The starting design was a 70-residue minibinder with two helices, set against a sulfite oxidase-like oxidoreductase from Halalkaliarchaeum. Every structure and outcome described here was computed, and none was measured.

Target sequence: MTHDSAAATVTVRGDRTILLADTPAVREEYGWESRRFTIHCHTGRIVTGRWAGVPLGPAIEAADFPDDTTHVLATGGDGHRACIEIGPTLDGLVGFVCEEIDRGHDDEFDDDWRDTPRLLSPDIDSARTVRDVVAITALSLTSEEDPETYEAIV

Starting binder: QLRHISEKEVILYIRYYIREFYKTYNEYYAASLFSGKYTARRLKRKLERIRRKIRYLLFLLELLRRRRRQ

In silico complex, binder last:
Amino acid sequence: MTHDSAAATVTVRGDRTILLADTPAVREEYGWESRRFTIHCHTGRIVTGRWAGVPLGPAIEAADFPDDTTHVLATGGDGHRACIEIGPTLDGLVGFVCEEIDRGHDDEFDDDWRDTPRLLSPDIDSARTVRDVVAITALSLTSEEDPETYEAIV
Amino acid sequence: QLRHISEKEVILYIRYYIREFYKTYNEYYAASLFSGKYTARRLKRKLERIRRKIRYLLFLLELLRRRRRQ
Repeated sequence: MTHDSAAATVTVRGDRTILLADTPAVREEYGWESRRFTIHCHTGRIVTGRWAGVPLGPAIEAADFPDDTTHVLATGGDGHRACIEIGPTLDGLVGFVCEEIDRGHDDEFDDDWRDTPRLLSPDIDSARTVRDVVAITALSLTSEEDPETYEAIV
Repeated sequence: QLRHISEKEVILYIRYYIREFYKTYNEYYAASLFSGKYTARRLKRKLERIRRKIRYLLFLLELLRRRRRQ
């Protein structure tokens, strides 16, 4: 059974916790945007598409992230964890709807990119573009800490 | 596409770009010593872009704080 995006939720955790979903109330409170993203894969492949969803800036404001936040931990339902710097996160989107994928002849690889909710940003690579995202949690790392120790790339 | 940005978001961006500036400066310094003119020039241009972003964000922060007090 195809799960509609209205049933999926994404927890954004700062000093407060908020829930994002594809609902009229969430769209009204945090916004709803349709944006194109170009995603760079480690293989050199480039995927471009259009997603609609909730912008992360207003969500992060509502979750009251600490001023010294440096990163977020983005967690997927499959156990994928990515540690992403706060700047790219602020310019990001939780995409609840995949509207379009532009990749020419590579239709066989498209099913992954239609998995939502998906964390998107113009400044992150494919490994940090977390599919089936369930949580986005504020982290304050020191310069001595290695973000990779928080990751589990599936 | 300009959307309303909060003071909190601006503060987070400023702190992020300050960290990016220092990371990029360290790369530029190493490139100046070891990697050649093209790499160093590219990193110098990146430093200039970051500096401009920080300056704009500091201006925006002042504007947002002024509105809040009015």

The binder met the target through its first helix and the loop leading into it. At one end, binder S6 hydrogen-bonded to target E61, while binder K8 formed salt bridges with D64 and D67. In the middle, the binder's L12, Y13 and Y16 covered a largely nonpolar patch made of target I86, G87, P88 and L90. Farther along, binder R19 reached target T70, and binder K23 paired with target E85.

## Step 1: Lysines at 16 and 20

Y16→K + E20→K made predicted binding much weaker than in the starting design. Binder Y16 had lain across target E85, I86, G87 and P88, and binder E20 had sat near the like charge of E85. The variant could not be placed reliably. Reversing the charge at 20 looks helpful on paper, so losing the ring is the likelier cause, though the pair cannot be separated here.

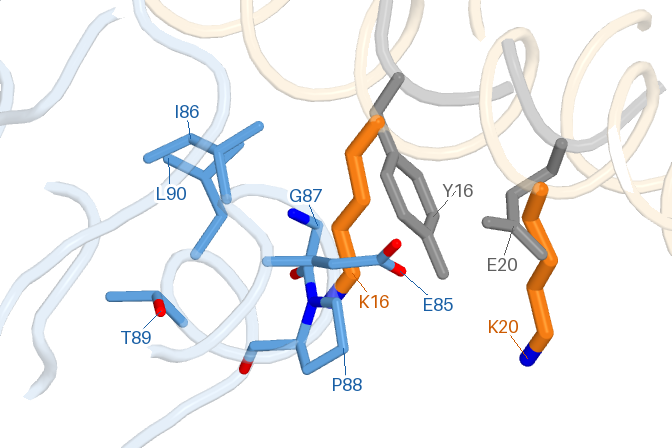
Y16→K + E20→K laid onto the earlier pose near target E85 to L90, with old side chains in gray, new ones in orange and target residues in blue. Throughout, dashed lines are the polar contacts of just the one model drawn; a bond that most other predictions lack is treated as absent in the text.

## Step 2: Positions 8 and 19

With K8→H + R19→T, computed binding went down sharply. Binder K8 had bridged to target D64 and D67 and hydrogen-bonded to the F65 backbone, while binder R19 had bonded to the backbone of T70. No dependable pose emerged. Both replacements are shorter and give up a firm positive charge, which probably suits this acidic surface poorly.

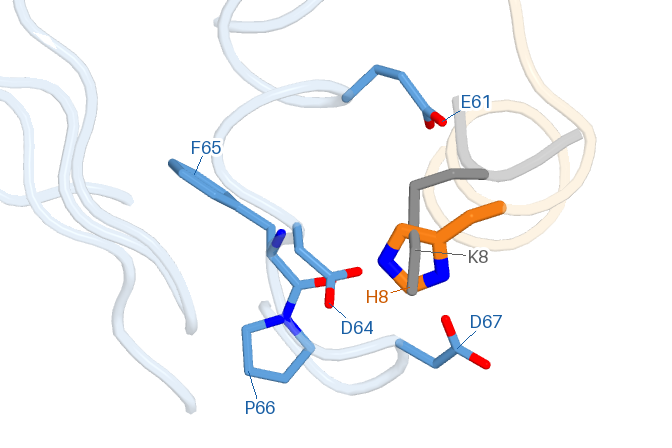
K8→H laid onto the earlier pose, beside target E61, D64, F65 and D67.

## Step 3: Around the aspartates

The calculation strongly disfavored K8→E + R15→S. Both original residues had touched target D67, the lysine through a salt bridge and the arginine through a hydrogen bond to its backbone. The variant found no clear seat, plausibly because it removed positive charges and put a carboxylate beside the target's aspartates.

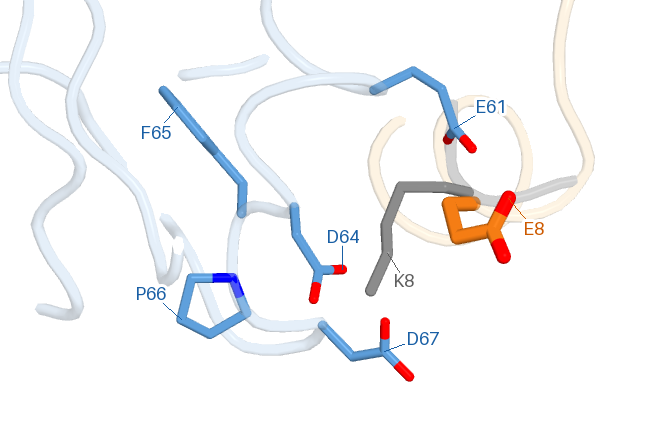
K8→E on the earlier pose, with target D64, F65 and D67.

## Step 4: Arginine at 16

Y16→R underperformed badly in silico. The tyrosine's contacts along target E85 to P88 gave way to an uncertain pose. Arginine might in principle pair with E85, but this single change suggests that a flat ring suits the exposed glycine and proline much better than a flexible, charged chain.

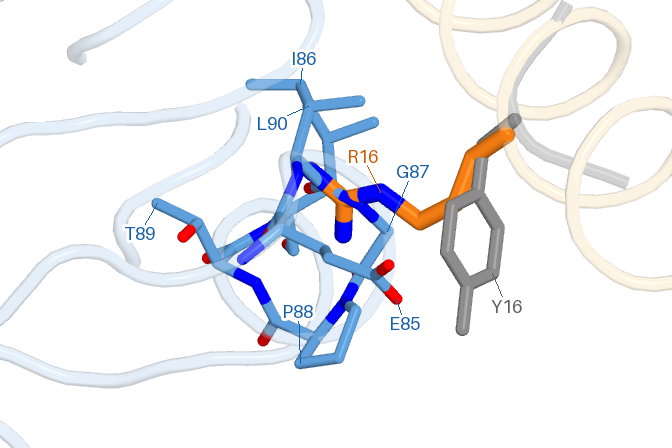
Y16→R placed on the earlier pose, over target E85, I86, G87 and P88.

## Step 5: Positions 4 and 9

H4→Y + E9→V was expected to enhance affinity, and this design became the current lead. Binder H4 had made no lasting contact, whereas Y4 rested against target E29, Y30, G31 and P58 and hydrogen-bonded to the E28 backbone. Binder E9 had touched target G57, and V9 now met I60 and E61.

The pose shifted too, bringing binder I5 onto target G57 and P58, while K8 lost its salt bridge to D67. The added aromatic surface could explain the gain, as could removing a negative charge near E61. Neither change was tested alone.

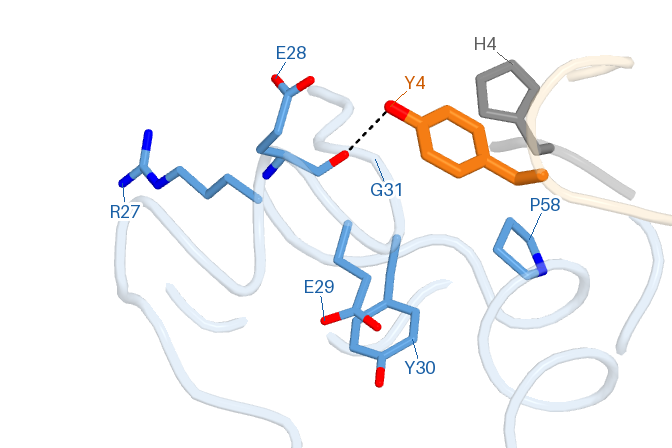
H4→Y with the old binder laid onto the new pose, near target E28 to G31 and P58.

## Step 6: Lysine at 12

Predicted binding was far weaker after L12→K. In the current lead, binder L12 nestled against target T69 and I86, and with lysine the complex had no trustworthy arrangement. Although the target is acidic, this spot probably needs a nonpolar group, since tucking a charge into it means stripping away water.

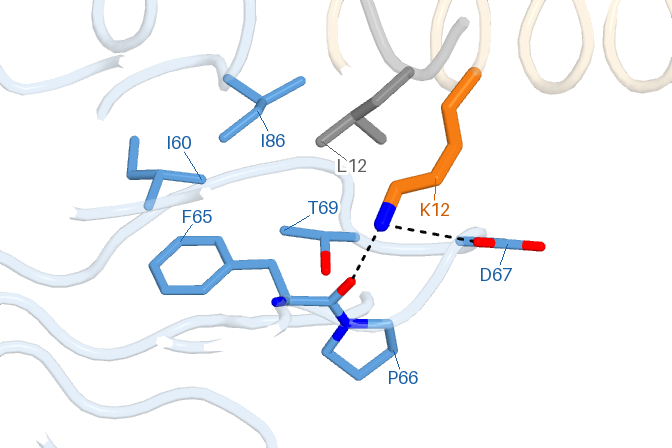
L12→K among target I60, F65, T69 and I86.

## Step 7: Smaller side chains at 5 and 16

Computed binding went down with I5→S + Y16→A. Binder S5 traded the isoleucine's contacts with target G57 and P58 for hydrogen bonds to E61. A16 only grazed target I86 and G87, losing the ring's broad coverage and the hydrogen bond it made to E85 in the current lead.

The binder's loop also rearranged, with Y4 leaving target E28 to Y30 and R3 pairing with E33 and D91. A pose survived without the tyrosine, perhaps because alanine removes contact without forcing a charge onto the patch.

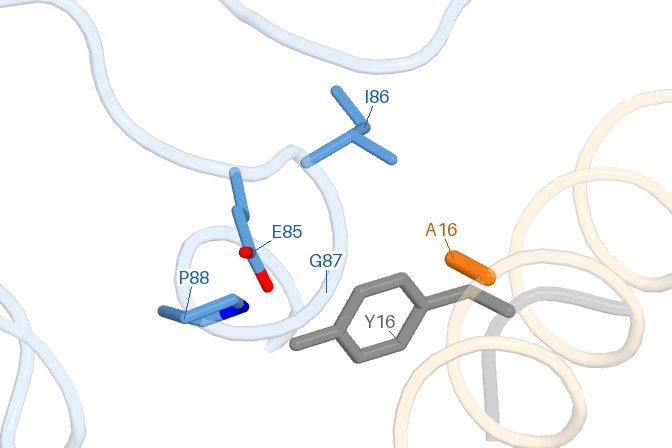
Y16→A opposite target E85, I86, G87 and P88.

## Step 8: Glutamate and phenylalanine in the loop

I5→E + S6→F was expected to reduce affinity greatly. Binder I5 had leaned on target G57 and P58, and S6 had hydrogen-bonded to E61 through both backbone and side chain. The variant's position was unresolved. Either an extra acid near E61 or a bulky ring in place of the hydroxyl could be responsible.

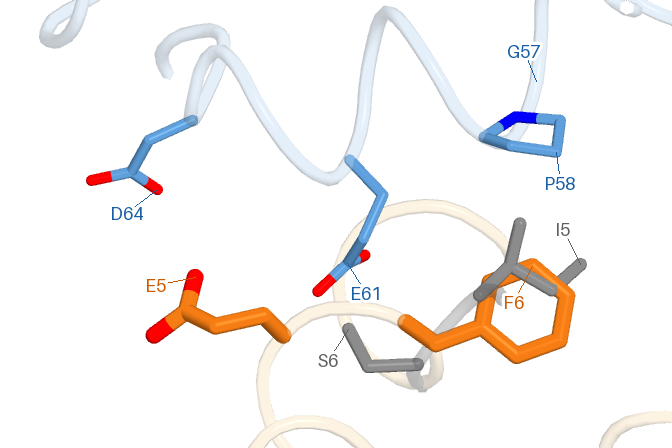
I5→E + S6→F laid onto the earlier pose, near target G57, P58, E61 and D64.

## Step 9: Leucine and asparagine in the loop

I5→L + S6→N left predicted binding about the same, and the current lead stayed. Binder L5 made no consistent contact, but N6 kept a hydrogen bond to target E61. In a shifted pose, binder Y4 let go of target E28 to Y30 while R3 gained a salt bridge to D91. The loop seems able to trade contacts, and asparagine appears a workable stand-in for serine.

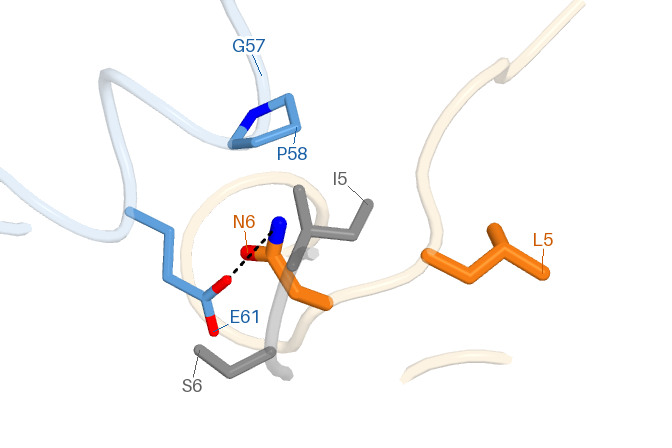
I5→L + S6→N next to target G57, P58 and E61.

## Step 10: Positions 8 and 16

K8→A + Y16→Q fell far below the current lead in silico. Alanine cannot reproduce the lysine's bonds to target D64 and F65, and glutamine offers little of the ring's surface to I86, G87 and P88. With both positions altered, no convincing pose remained, and the loss cannot be assigned to either one.

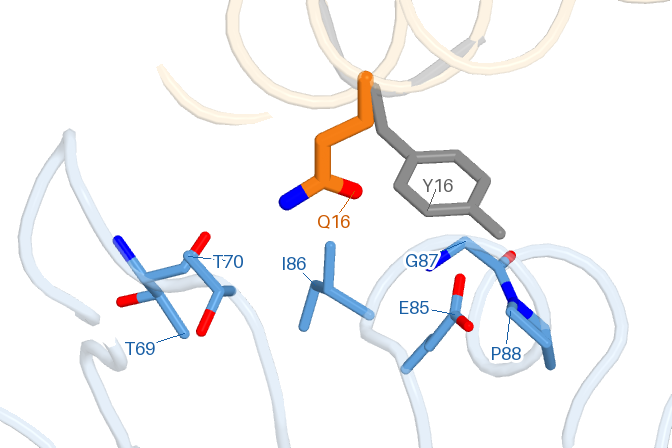
Y16→Q laid onto the earlier pose, near target E85 to P88.

## Step 11: Positions 1 and 13

The calculation disfavored Q1→E + Y13→F. Binder residue 1 stayed clear of the target in both forms. F13 kept the tyrosine's contacts with target I86, G87, T89 and L90 but lost its hydrogen bond to T89. The missing hydroxyl is the visible difference, although added negative charge may also have mattered.

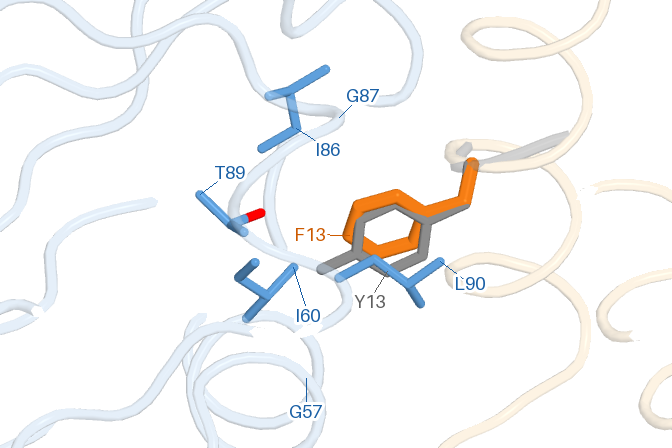
Y13→F against target I86, G87, T89 and L90.

## Step 12: Isoleucine at 6

S6→I sent computed binding steeply down. The serine had hydrogen-bonded to target E61, and the variant could not be docked with any certainty. Isoleucine is branched and has no side-chain donor, so it probably crowds the carboxylate while giving it nothing to bond to.

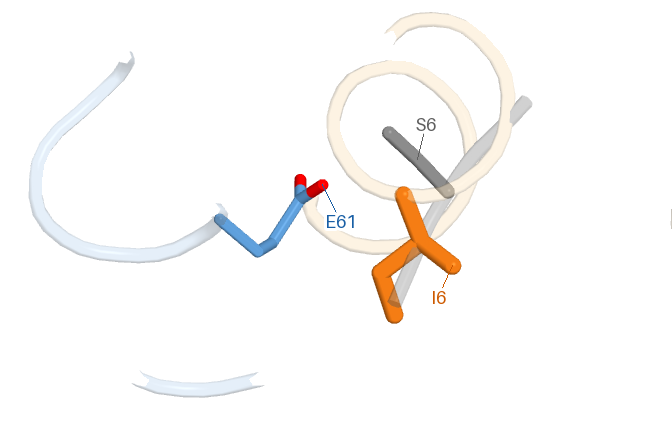
S6→I laid onto the earlier pose beside target E61.

## Step 13: Glutamate at 8

On its own, K8→E made predicted binding much weaker. The lysine had held target D64 and the F65 backbone, and without it there was no reliable pose. Glutamate would be expected to repel the nearby aspartates and cannot donate a hydrogen bond to a backbone carbonyl. This change might have been enough to explain step 3.

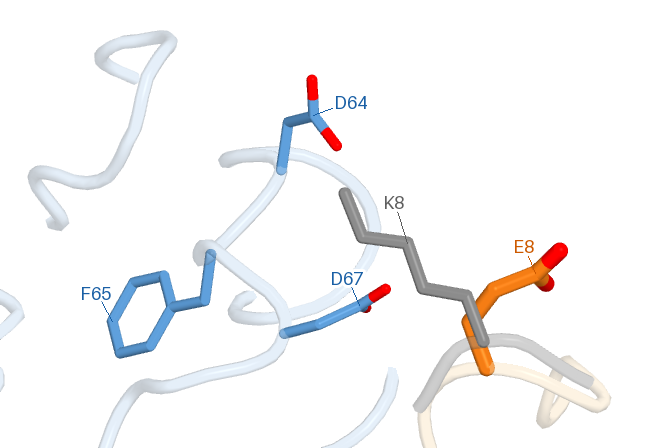
K8→E facing target D64, F65 and D67.

## Step 14: Phenylalanine at 12

L12→F underperformed the current lead in silico. Binder F12 kept the leucine's contacts with target T69 and I86 and reached I60 and F65 as well. Meanwhile, binder Y4 moved from target E28, E29 and P58 toward E33 and P55. The local contacts do not explain the drop, but the larger ring may have disturbed the fit elsewhere.

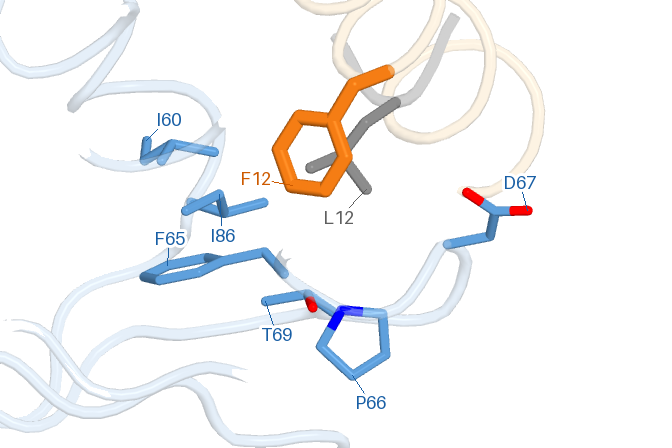
L12→F surrounded by target I60, F65, T69 and I86.

## Step 15: Asparagine at 15

Predicted binding was stronger with R15→N, which was carried forward into the current lead. Binder R15 had by now only brushed target D67, whereas N15 hydrogen-bonded to its backbone. A short amide may fit this gap better than a long, mobile arginine.

The pose moved as well. Binder R3 formed a salt bridge with target E33, despite lying against the like-charged R35, and Y4 left E28 to Y30. The benefit may therefore extend beyond the new hydrogen bond.

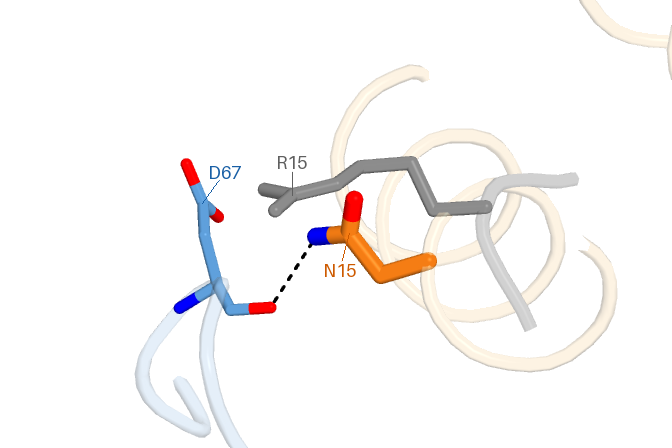
R15→N beside target D67.

## Step 16: Glutamate at 6

S6→E was expected to reduce affinity. Binder E6 still touched target E61, but the serine's hydrogen bond was replaced by neighboring negative charges, and binder Y4 lost its packing against E61. Together with the earlier variants, this points to a need for a small, neutral hydrogen-bond donor.

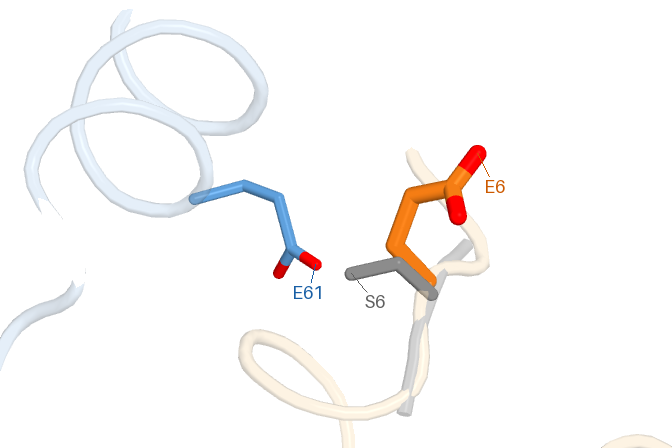
S6→E next to target E61.

## Step 17: Arginine at 8

Computed binding went down with K8→R. Like the lysine in the current lead, R8 bridged to target D64 and D67 and bonded to the F65 backbone, but it lost the packing against E61 and F65. The pose shifted, moving binder R3 from target E33 to E28. Charge alone seems insufficient here, and lysine's slimmer shape may matter too.

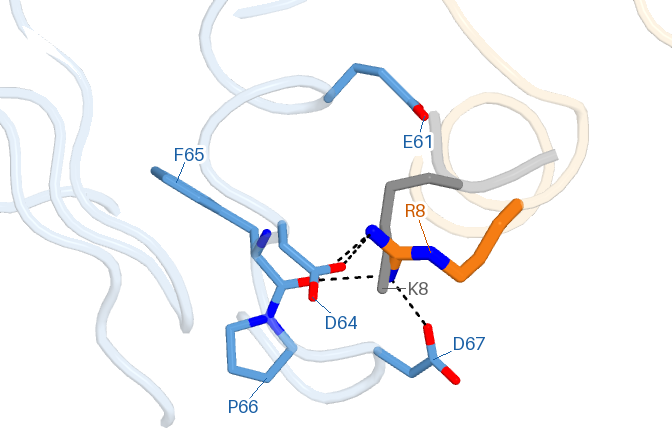
K8→R with target E61, D64, F65 and D67.

## Step 18: Alanine at 69

R69→A made no real difference to predicted binding and was not kept. This binder position lies near the end of the second helix, and neither side chain engaged the target consistently.

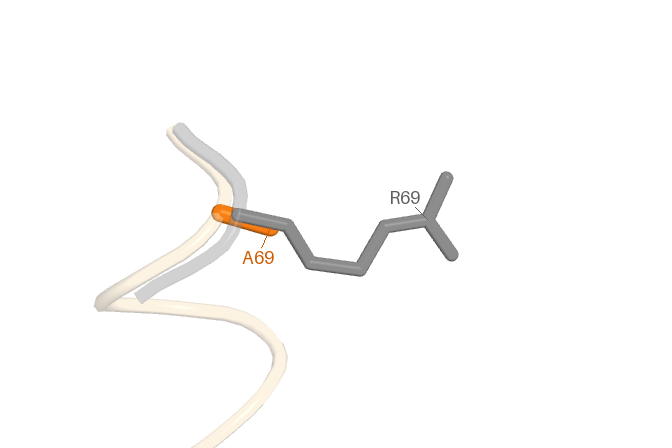
R69→A, with no target residue close enough to draw.

## Step 19: Leucine at 54

I54→L performed about as well as the current lead in silico, so the lead stood. Both residues stayed off the interface, in the binder's second helix, where exchanging similar nonpolar side chains would be expected to matter little.

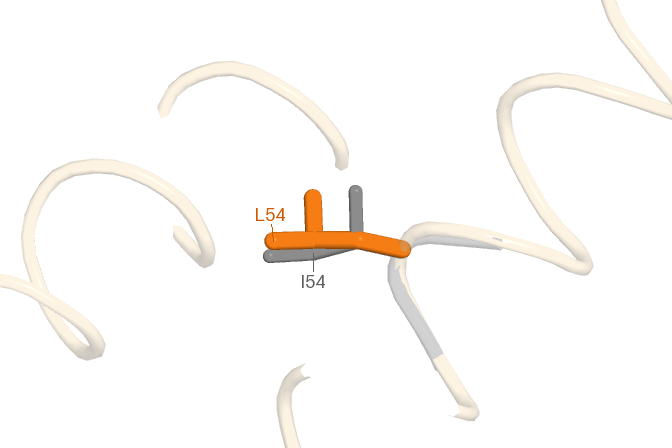
I54→L, too far from the target for any of its residues to appear.

## What the target wants

The best design overall came from step 15 and carried H4→Y + E9→V + R15→N. Its predicted binding was far stronger than the starting design's, and its interface was modelled with confidence.

Final binder: QLRYISEKVVILYINYYIREFYKTYNEYYAASLFSGKYTARRLKRKLERIRRKIRYLLFLLELLRRRRRQ

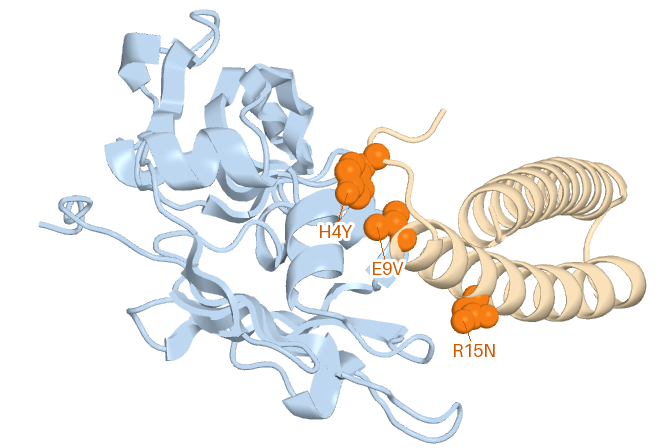
The final complex, with the target in pale blue, the binder in pale orange and the changed side chains as orange spheres.

The predictions favor a nonpolar center with well-fitted polar residues around it. On the binder, that means tyrosine at 16 over target E85 to P88, a leucine-sized side chain at 12 and, less certainly, tyrosine at 13. Position 8 does best with lysine facing target D64, D67 and the F65 backbone. Position 6 calls for a small, neutral donor such as serine for E61, and asparagine at 15 suits the D67 backbone.

Binder Y4 and V9 were favored as a pair, ending up against target G57, P58 and E61, and G57 and L90, respectively. Binder R3, R19 and K23 contact target E33, T70 and E85, but their individual worth was not tested.

The calculations argue against acids at binder positions 6 and 8, large nonpolar groups at 6, extra bulk at 12, and positive charges at 12 or 16. Even on this acidic target, they favor positive charge only where it fits the local surface.